# Minibinder design against a DUF2124 domain-containing protein from Archaea

The target here is a DUF2124 domain-containing protein from Archaea. The site is a difficult mix: a broad nonpolar surface rich in phenylalanine, stretches of glycine that offer no side chain to hold, and a rim carrying both positive and negative charges. A binder has to cover the greasy part with well-fitting nonpolar groups and still satisfy the polar edge. Everything below, the structures as well as the verdicts on each design, comes from computation; none of it has been measured in a laboratory.

Target sequence: MEKMQDVKGLGGMLNGFRDLVKDDKKIVFIGSPGFCTPFALFLGYPVREKSLAFMPGLQMDKTRSIVATEHGMELAGATDAQADVVVVLGGMAMPKIGVQPEEMKKFLENMSYKKLIGVCFMSIFEKSGWCQILPFQYVMNINLEGDIST

Starting binder, a 69-residue minibinder: DDDDVSNKEILTELKKLAGRVSRKIGKAIKEIGDDDDEEKIEFYMSMLEALAVLLIILIDDDDDDDDDD

The two are predicted to dock like this:
């Protein structure tokens, strides 16, 4: 994949995501339940006026809406997995989750969407080979920076 | 951009989510007894791990802004 722009910090992540989905109405995040949930909620914050949902793992029937409340962004009631944009969160690629990229590809072929985005930290989609197998239109990757000096 | 999310907004949303997760963990512990929802506790503990990652990134971003003048 070819680099489009630098993304720095949570602000860069949230504002970059807003720009990637600016013209889209329905977004479904796919991620590991618990660990990916806060990332989906935060990515949804800058676009909280859109139709947002979270699918835990590869379980369409467990998809829940994401809503803004007085208490922040929350998971709410059951909803369908129809989407303009599917966002696969990097936690899905962690070995302990047990989802192979070919399994994810096959699952995505049974969904309806126009745009596929990956959002991850520390290059996990690249390092796990998911970028070579899944047809991501965009991948947003956030790294922590550091130095060693003498 | 005039619609950009600020670090202050991010911190506010982090505080809201952390408060909800903390209360859910506390409630789950009180209800767990000896026969209980290990999955529910694991779910919220995993959310705490994600919140720690988000907080670390937020702090790192603030440091970079201050130093890059």
């Amino acid at each position: 994949m070819e680099k489009m722009q630098d993304v720095k910090g949570l602000g860069g992540m949230l504002n970059g995501f807003r720009d990637l989905v600016k013209d889209d109405k329905k977004i479904v995040f796919i991620g590991s339940p618990g660990f990916c949930t806060p990332f989906a909620l935060f990515l949804g914050y800058p676009v909280r006026e859109k139709s947002l949902a979270f699918m835990p793992g590869l379980q369409m029937d467990k998809t829940r809406s994401i809503v803004a409340t007085e208490h922040g962004m929350e998971l709410a009631g059951a909803t369908d997995a129809q989407a303009d944009v599917v966002v696969v969160l990097g936690g899905m690629a962690m070995p302990k989750i047990g989802v192979q990229p070919e399994e994810m590809k096959k699952f995505l072929e049974n969904m309806s969407y126009k745009k596929l985005i990956g959002v991850c930290f520390m290059s996990i989609f690249e390092k796990s080979g998911w970028c070579q197998i899944l047809p991501f239109q965009y991948v947003m990757n956030i790294n922590l920076e550091g130095d060693i000096s003498t | 951009d005039d619609d950009d999310v600020s670090n202050k907004e991010i911190l506010t949303e982090l505080k809201k989510l952390a408060g909800r997760v903390s209360r859910k963990i506390g409630k789950a512990i009180k209800e767990i007894g000896d026969d209980d929802d290990e999955e529910k506790i694991e779910f919220y503990m995993s959310m705490l791990e994600a919140l720690a990652v988000l907080l670390i990134i937020l702090i790192d971003d603030d440091d970079d802004d201050d130093d890059d003048d």

On the target, Leu10, Pro38, Phe39 and Phe42 form the nonpolar middle of the site. Gly34 and Phe35 lie toward one side, Phe121 toward another. Asn15, Arg18 and Tyr45 meet the binder's N-terminal loop and the start of its helix 1, while His71, Gly72 and Glu74 face further along that helix. The binder's helix 2 supplies most of the remaining contacts. Each design below changes the working design, meaning the best one so far.

## The leucines facing Phe42

The first design makes one edit, Leu14His. Leu14 sits on the binder's helix 1 and packs against the target's Phe42. The edit is disfavored by the calculation, so the working design keeps Leu14. With His14 the model no longer settles on a reliable placement of the binder, so there are no new contacts to read. One plausible reason is that histidine is more polar than leucine, a poorer match for a nonpolar neighbor.

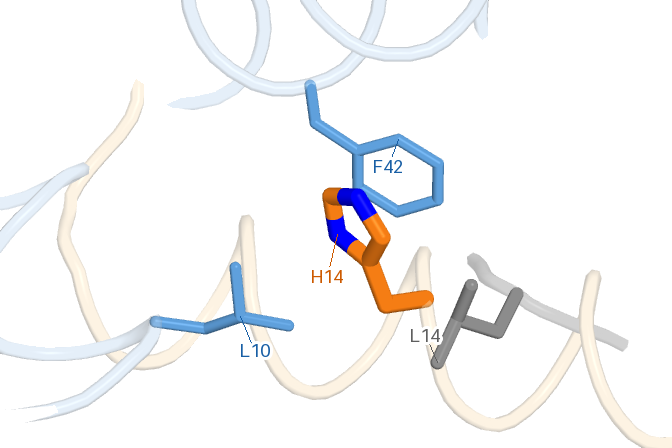
Binder edit Leu14His, laid onto the earlier design's pose, with the old side chain in gray, the new one in orange and the target's Leu10 and Phe42 in blue. Throughout, dashed lines are the polar contacts of just the one model drawn; only those that persist from model to model count as bonds in the text.

The next design turns to helix 2 with Leu54Ala. Leu54 reaches three nonpolar target residues: Leu10, Phe39 and Phe42. This design ranks lower than the working design, which stays unchanged. The predicted complex loses its definition here too. Alanine is much smaller than leucine, so the likely cost is nonpolar contact in the middle of the site.

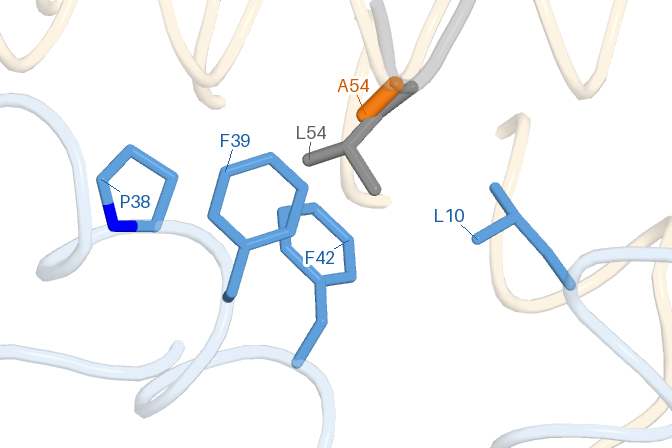
Binder edit Leu54Ala, laid onto the earlier design's pose, with the target's Leu10, Pro38, Phe39 and Phe42.

## Helix 2 from Phe43 to Ala50, and the tail

Two edits on helix 2 come together: Phe43Trp and Ala50Tyr. Phe43 packs against the target's Pro33 and Gly34; Ala50 lies against Phe35, Pro38 and Phe39. The pair is predicted to destabilize the complex, and neither edit is kept. No dependable interface emerges for Trp43 or Tyr50. Both new side chains are larger than the old ones, so crowding is a reasonable guess, though the design cannot say which edit matters more.

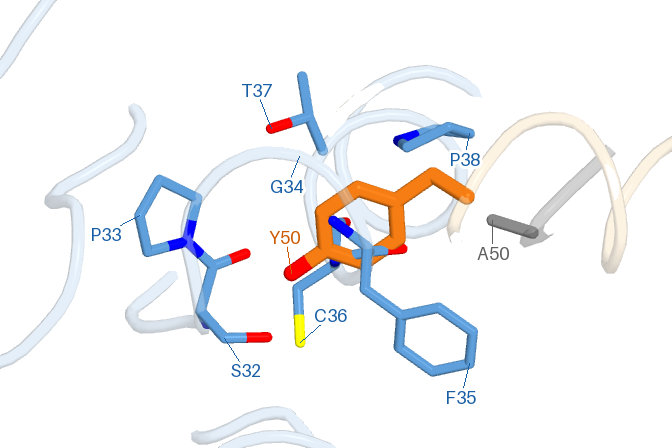
Binder edit Ala50Tyr, laid onto the earlier design's pose, with the target's Ser32, Pro33, Gly34, Phe35, Cys36, Thr37 and Pro38.

Leu14His returns, this time with Asp64Asn in the loop after helix 2. Leu14 still packs on Phe42, while Asp64 makes only marginal contact with the target's Glu145. The combination is predicted to bind worse, and the working design carries on without it. The model gives no trustworthy position for either new residue. Asparagine removes a negative charge near Glu145, which might be expected to help, so the contacts leave this result unexplained.

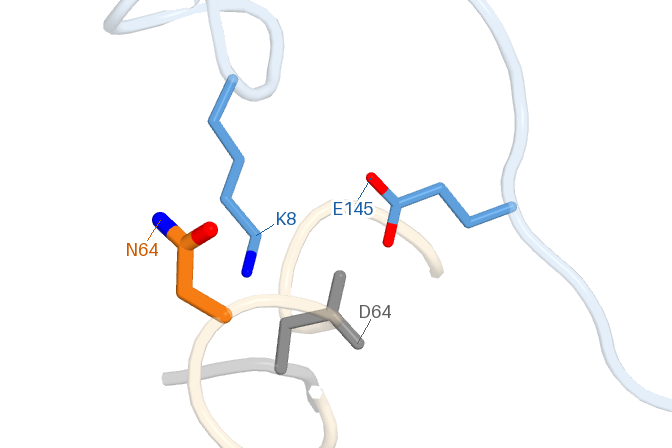
Binder edit Asp64Asn, laid onto the earlier design's pose, with the target's Lys8 and Glu145.

Another pair combines Phe43His with Asp64Gln. Phe43 covers Pro33 and Gly34, and Asp64 grazes Glu145. The calculation sees the pair as neutral, and the working design is left as it is. His43 keeps the contacts with Pro33 and Gly34, while Gln64 now brushes Lys8 instead of Glu145. Histidine, like phenylalanine, has a flat aromatic ring, which may be why the contact survives.

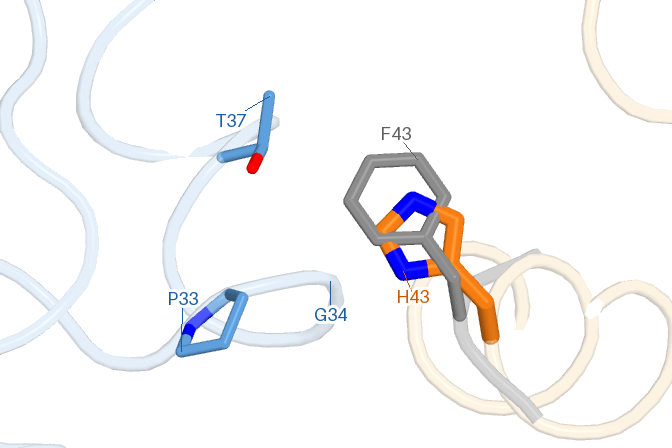
Binder edit Phe43His, with the target's Pro33, Gly34 and Thr37.

## Helix 1 and the N-terminal loop

Four edits arrive at once: Asn7Phe, Glu13Leu, Lys16Glu and Ala50Val. Asn7 has no steady target contact. Glu13 packs on Phe42 and Tyr45, Lys16 on His71 and Gly72, and Ala50 on Phe35, Pro38 and Phe39. Together they are predicted to be deleterious, and all four are set aside. The binding arrangement becomes uncertain, so no individual contact can be compared. Lys16Glu reverses a charge close to the target's Glu70, a possible source of repulsion, but the other three edits could equally be responsible.

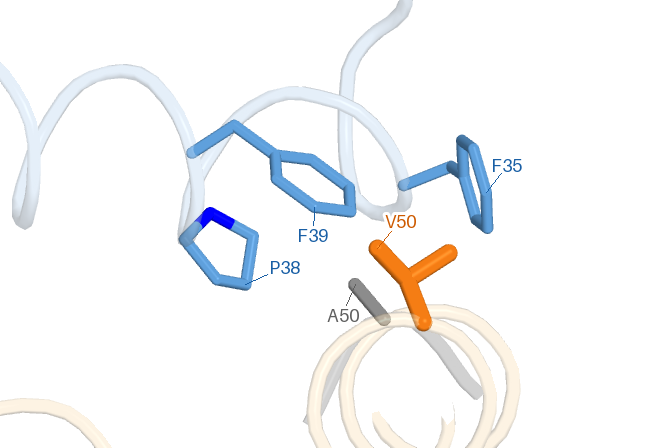
Binder edit Ala50Val, laid onto the earlier design's pose, with the target's Phe35, Pro38 and Phe39.

The next design pairs Asp3Gln in the N-terminal loop with Met47Leu on helix 2. The backbone of Asp3 hydrogen-bonds to the target's Arg18, and Met47 packs on Gly34, Thr37 and Pro38. This pair ranks lower, so Asp3 and Met47 remain. Neither replacement has a contact the model is sure of. Glutamine lacks the negative charge that aspartate places near Arg18, and that loss may contribute; the effect of Met47Leu cannot be separated from it.

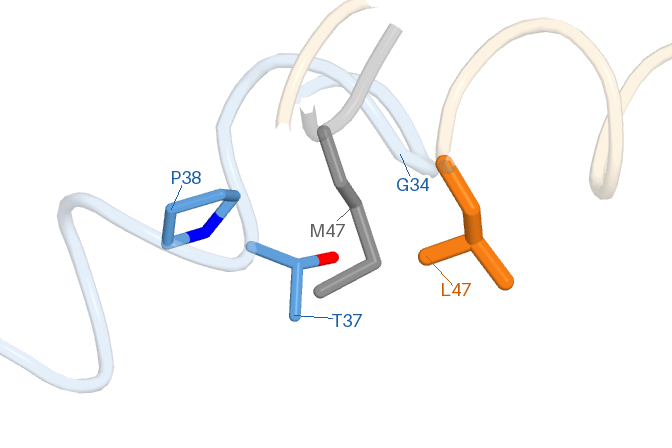
Binder edit Met47Leu, with the target's Gly34, Thr37 and Pro38.

A wider set follows: Asp4Arg, Glu13Leu, Ser46Gly and Ile57Leu. Asp4 packs on Asn15 and forms a salt bridge with Arg18. Glu13 lies against Phe42 and Tyr45, Ser46 against Gly34 and Phe35, and Ile57 against Gly9, Leu10 and Phe121. The set is predicted to bind better, and all four edits enter the working design.

Arg4 gives up the salt bridge but still packs on Asn15. Leu13 keeps Phe42 and Tyr45 and adds Gly72 and Met73, whereas Gly46 hardly meets Gly34 and Phe35. Leu57 trades Gly9 for Ile142 while holding Leu10 and Phe121. Nearby, Val53 gains Phe121, and the side chain of Lys16 hydrogen-bonds to the backbone of Glu70 as its packing on Gly72 disappears. The added nonpolar contact at Leu13 is a likely contributor, but nothing here isolates it from the other edits.

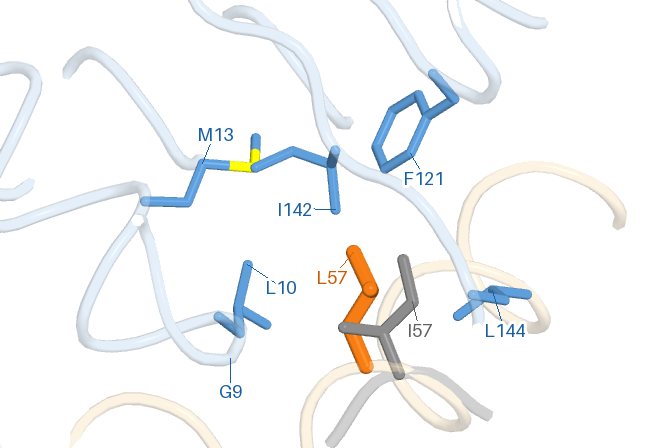
Binder edit Ile57Leu, with the target's Gly9, Leu10, Met13, Phe121, Ile142 and Leu144.

## The core of helix 2

Val53Pro is a single edit in the middle of helix 2, where Val53 packs on Phe39 and Phe121. It is predicted to be neutral, and valine stays in the working design. Pro53 makes only light contact with Phe39, Phe121 and Leu144. Leu57 regains Gly9, but Leu17 loses Leu41 and Leu54 loses Pro38. Proline usually fits poorly inside a helix, so the lack of a penalty is surprising, and the contacts do not account for it.

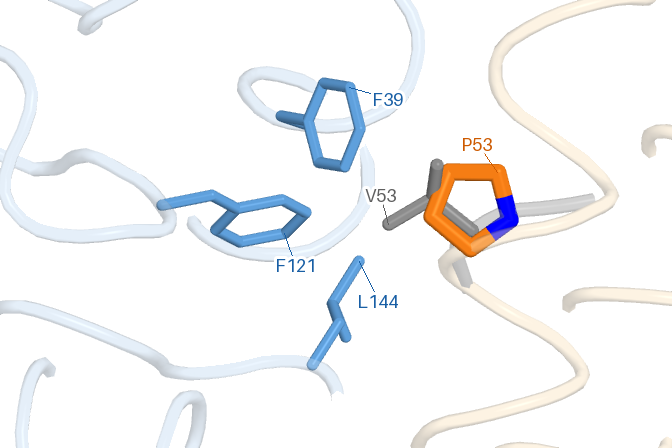
Binder edit Val53Pro, with the target's Phe39, Phe121 and Leu144.

Met47Gln is also tested alone. Met47 packs on Gly34, Thr37 and Pro38. The calculation strongly disfavors the edit, and methionine is retained. The model cannot place the altered binder with confidence. Glutamine is similar in length to methionine but far more polar, so the probable problem is a polar group placed against a partly nonpolar surface.

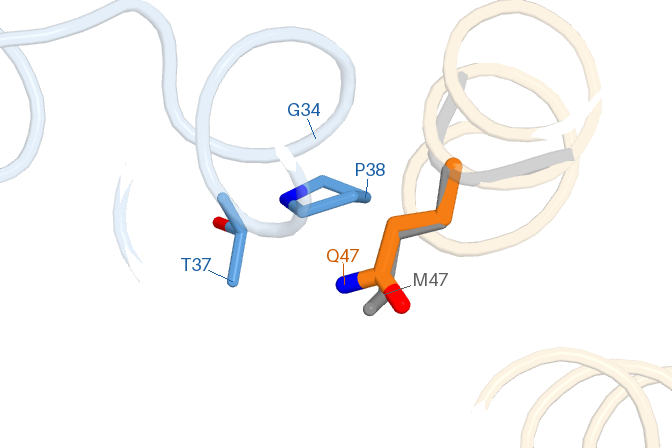
Binder edit Met47Gln, with the target's Gly34, Thr37 and Pro38.

Asp3Gly and Leu54Ala are then combined. Asp3 supplies its backbone hydrogen bond to Arg18, and in the current working design Leu54 packs on Pro38 as well as Leu10, Phe39 and Phe42. The pair ranks far lower and is not carried forward. Confidence in the interface is lost at both positions. The smaller alanine probably leaves the nonpolar center underfilled, as seems likely when Leu54Ala is made alone, although Asp3Gly may add to the damage.

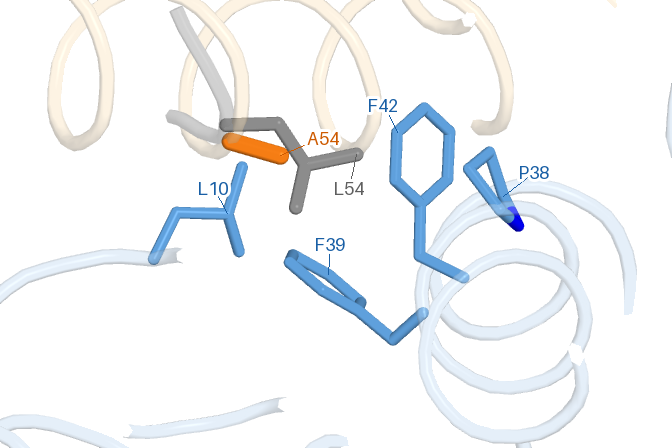
Binder edit Leu54Ala, laid onto the earlier design's pose, with the target's Leu10, Pro38, Phe39 and Phe42.

The next design carries Val5Glu, Leu14Tyr, Leu54Val and Leu57Ala. Val5 makes a backbone hydrogen bond to Asn15 and packs on Tyr45 and Pro46. Leu14 meets Phe42; Leu54 meets Leu10, Pro38, Phe39 and Phe42; Leu57 meets Leu10, Phe121 and Ile142. The group is predicted to be strongly deleterious, and the working design does not change. None of the four new residues has a well-defined place at the interface. Val54 and Ala57 are both smaller than leucine, so lost nonpolar contact is a fair inference, with no way to divide the blame among the four.

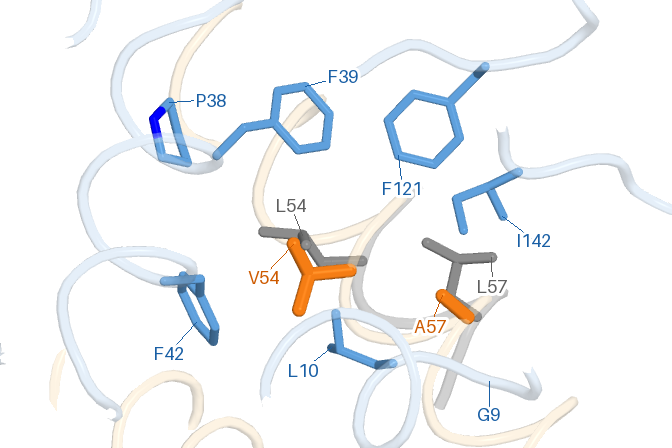
Binder edits Leu54Val and Leu57Ala, laid onto the earlier design's pose, with the target's Gly9, Leu10, Pro38, Phe39, Phe42, Phe121 and Ile142.

Glu49Phe changes one residue at the side of helix 2, where Glu49 packs on the target's Phe35. The edit is predicted to destabilize the complex by a large margin, and glutamate stays. The model finds no convincing arrangement with Phe49. Two aromatic rings could in principle pack well together, so the existing contact does not explain the result; the greater bulk of phenylalanine is one possibility.

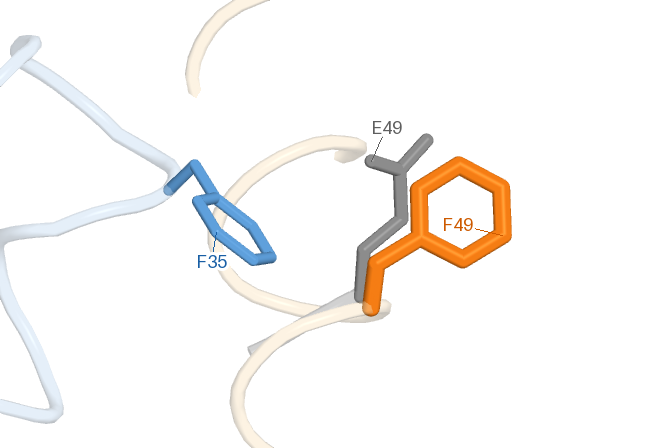
Binder edit Glu49Phe, with the target's Phe35.

## Leu17 and its neighbors across the helices

Leu17Val trims a residue on helix 1 that packs on Pro38, Leu41 and Phe42. The design ranks higher, and Val17 joins the working design. Val17 itself touches only Phe42. Around it, Lys16 gains Gly72 but loses its hydrogen bond to the backbone of Glu70, Arg20 shifts its packing from Glu74 to His71, and Leu51 gains Pro38. The smaller side chain may let its neighbors pack better, though the exchange of contacts is too mixed to prove it.

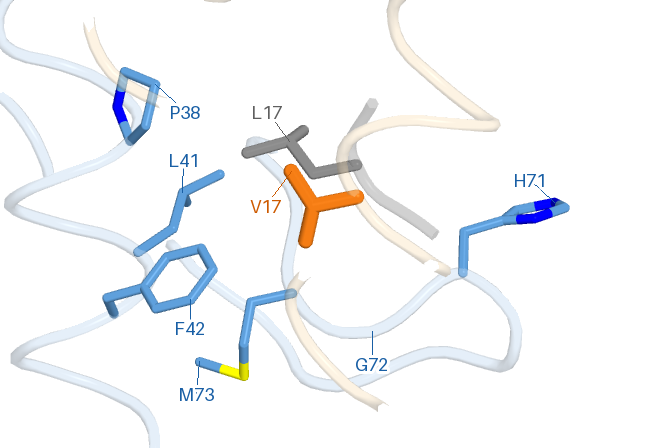
Binder edit Leu17Val, with the target's Pro38, Leu41, Phe42, His71, Gly72 and Met73.

Met47Gln is now repeated in this changed background, where Met47 still packs on Gly34, Thr37 and Pro38. It is predicted to bind worse, and methionine remains. This time the interface is well defined, and Gln47 touches the same three residues. Arg20 loses His71, however, and Phe43 loses a contact with Thr37. Since the direct contacts are preserved, glutamine's greater polarity is the simplest explanation.

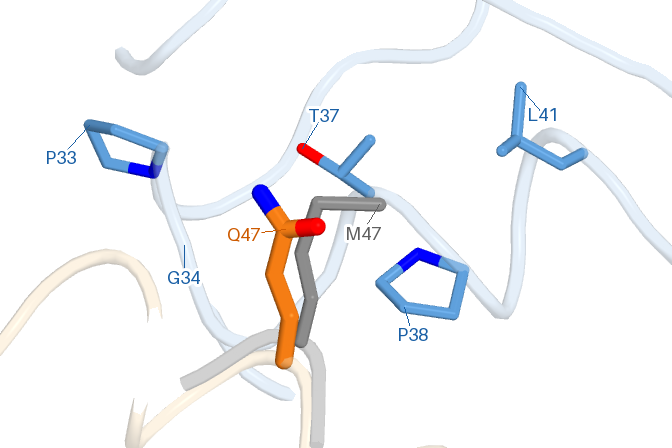
Binder edit Met47Gln, with the target's Pro33, Gly34, Thr37, Pro38 and Leu41.

Ala50Tyr comes back with a new partner, Asp64Thr. Ala50 packs on Phe35, Pro38 and Phe39, and Asp64 now forms a salt bridge with the target's Lys8. The pair is heavily disfavored by the calculation, so both original residues stay. Neither Tyr50 nor Thr64 can be located reliably. Threonine has no charge to pair with Lys8, and tyrosine is far bulkier than alanine; either change could be harmful.

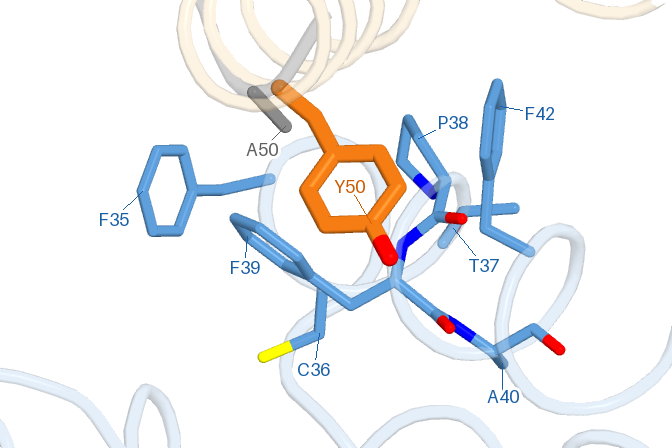
Binder edit Ala50Tyr, laid onto the earlier design's pose, with the target's Phe35, Cys36, Thr37, Pro38, Phe39, Ala40 and Phe42.

## Position 14 and the edges of the interface

Leu14His appears once more, now alongside Ile25Leu. Leu14 packs on Phe42; Ile25, near the end of helix 1, has no steady contact with the target. The pair is predicted to be beneficial, and both edits are carried forward. His14 keeps the contact with Phe42, and Leu25 remains clear of the target. The contacts do not explain the gain. It may depend on Ile25Leu, on the earlier changes in the binder, or on both.

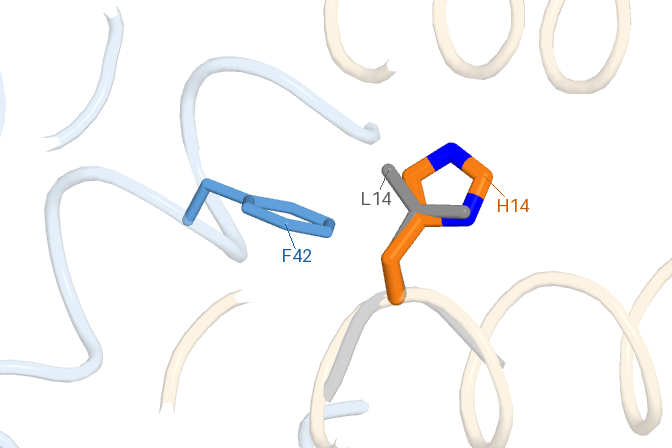
Binder edit Leu14His, with the target's Phe42.

Four edits then span the loops and both helices: Arg4Leu, Glu9Phe, Leu54Thr and Asp68Phe. Arg4 packs on Asn15 and forms a salt bridge with Asp19, despite lying near the like-charged Arg18. Glu9 hydrogen-bonds to Tyr45 and packs on it, and Leu54 covers Leu10, Pro38, Phe39 and Phe42. Asp68 has no steady target contact. The set is predicted to bind much worse, and none of it is kept. No clear interface remains to compare. Leucine and phenylalanine cannot replace the polar interactions of Arg4 and Glu9, a likely but unisolated part of the loss.

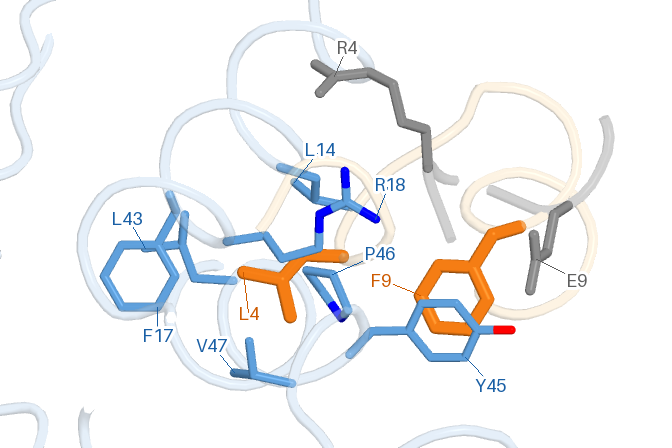
Binder edits Arg4Leu and Glu9Phe, laid onto the earlier design's pose, with the target's Leu14, Phe17, Arg18, Leu43, Tyr45, Pro46 and Val47.

Another four-part design combines Glu9Pro, Phe43Trp, Met47Leu and Leu58Met. Glu9 bonds to and packs on Tyr45, Phe43 packs on Pro33 and Gly34, Met47 on Gly34, Thr37 and Pro38, and Leu58 on Leu10. It ranks far below the working design, which stands. The model commits to no position for the new residues. Proline cannot supply glutamate's side-chain hydrogen bond to Tyr45, which may be one cause among several.

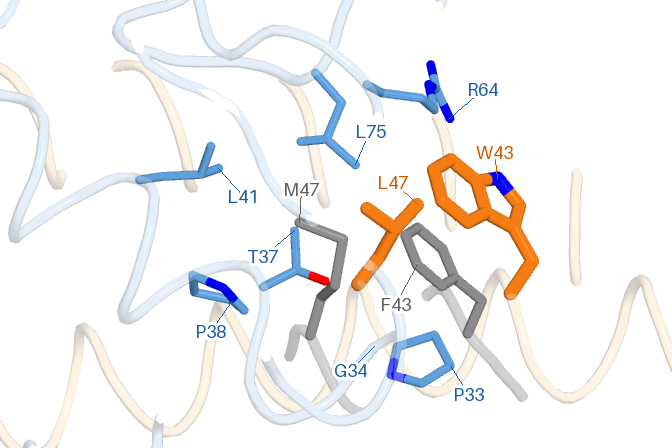
Binder edits Phe43Trp and Met47Leu, laid onto the earlier design's pose, with the target's Pro33, Gly34, Thr37, Pro38, Leu41, Arg64 and Leu75.

The overall best is therefore the design that adds Leu14His and Ile25Leu to Asp4Arg, Glu13Leu, Leu17Val, Ser46Gly and Ile57Leu. It ranks far higher than the starting binder, with a confidently predicted interface.

Final binder sequence: DDDRVSNKEILTLHKKVAGRVSRKLGKAIKEIGDDDDEEKIEFYMGMLEALAVLLILLIDDDDDDDDDD

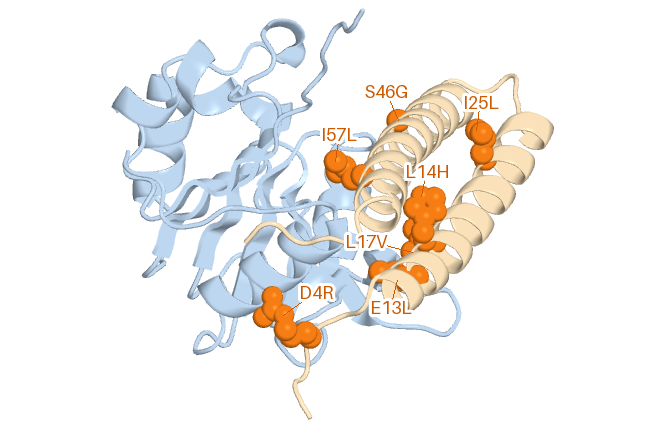
The whole final complex, with the target in pale blue, the binder in pale orange and the side chains that differ from the start shown as orange spheres.

## What this target wants from a binder

The predictions favor a nonpolar center built on helix 2. Leu54 is the clearest anchor, set against Leu10, Pro38, Phe39 and Phe42: alanine ranks lower even as a lone edit, and valine and threonine appear only in groups that lose. Met47 should stay nonpolar, since glutamine is disfavored alone in two backgrounds. Leucine there is unproven, having been tried only in losing combinations. Leu57 suits Leu10 and Phe121, but its individual benefit is not isolated.

Size needs care. Ala50 is best left small, because tyrosine and valine occur only in losing groups, although other edits share the blame each time. Phe43 tolerates histidine in a neutral pair, while tryptophan remains doubtful. Glu49 should not become phenylalanine, an edit that is strongly disfavored by itself.

On helix 1, valine at position 17 is favored on its own evidence. Leu13 adds nonpolar contact, yet it appears in both a winning and a losing group. His14 depends on context: it belongs to the best design but is disfavored alone in the starting one.

At the polar edge, it is prudent to keep Glu9 for Tyr45, Arg4 for Asp19, and the loop whose backbone at Asp3 and Val5 bonds to Arg18 and Asn15. The evidence for these comes only from combined edits. The main things to avoid are shrinking Leu54, putting glutamine at position 47, and adding bulk at position 49.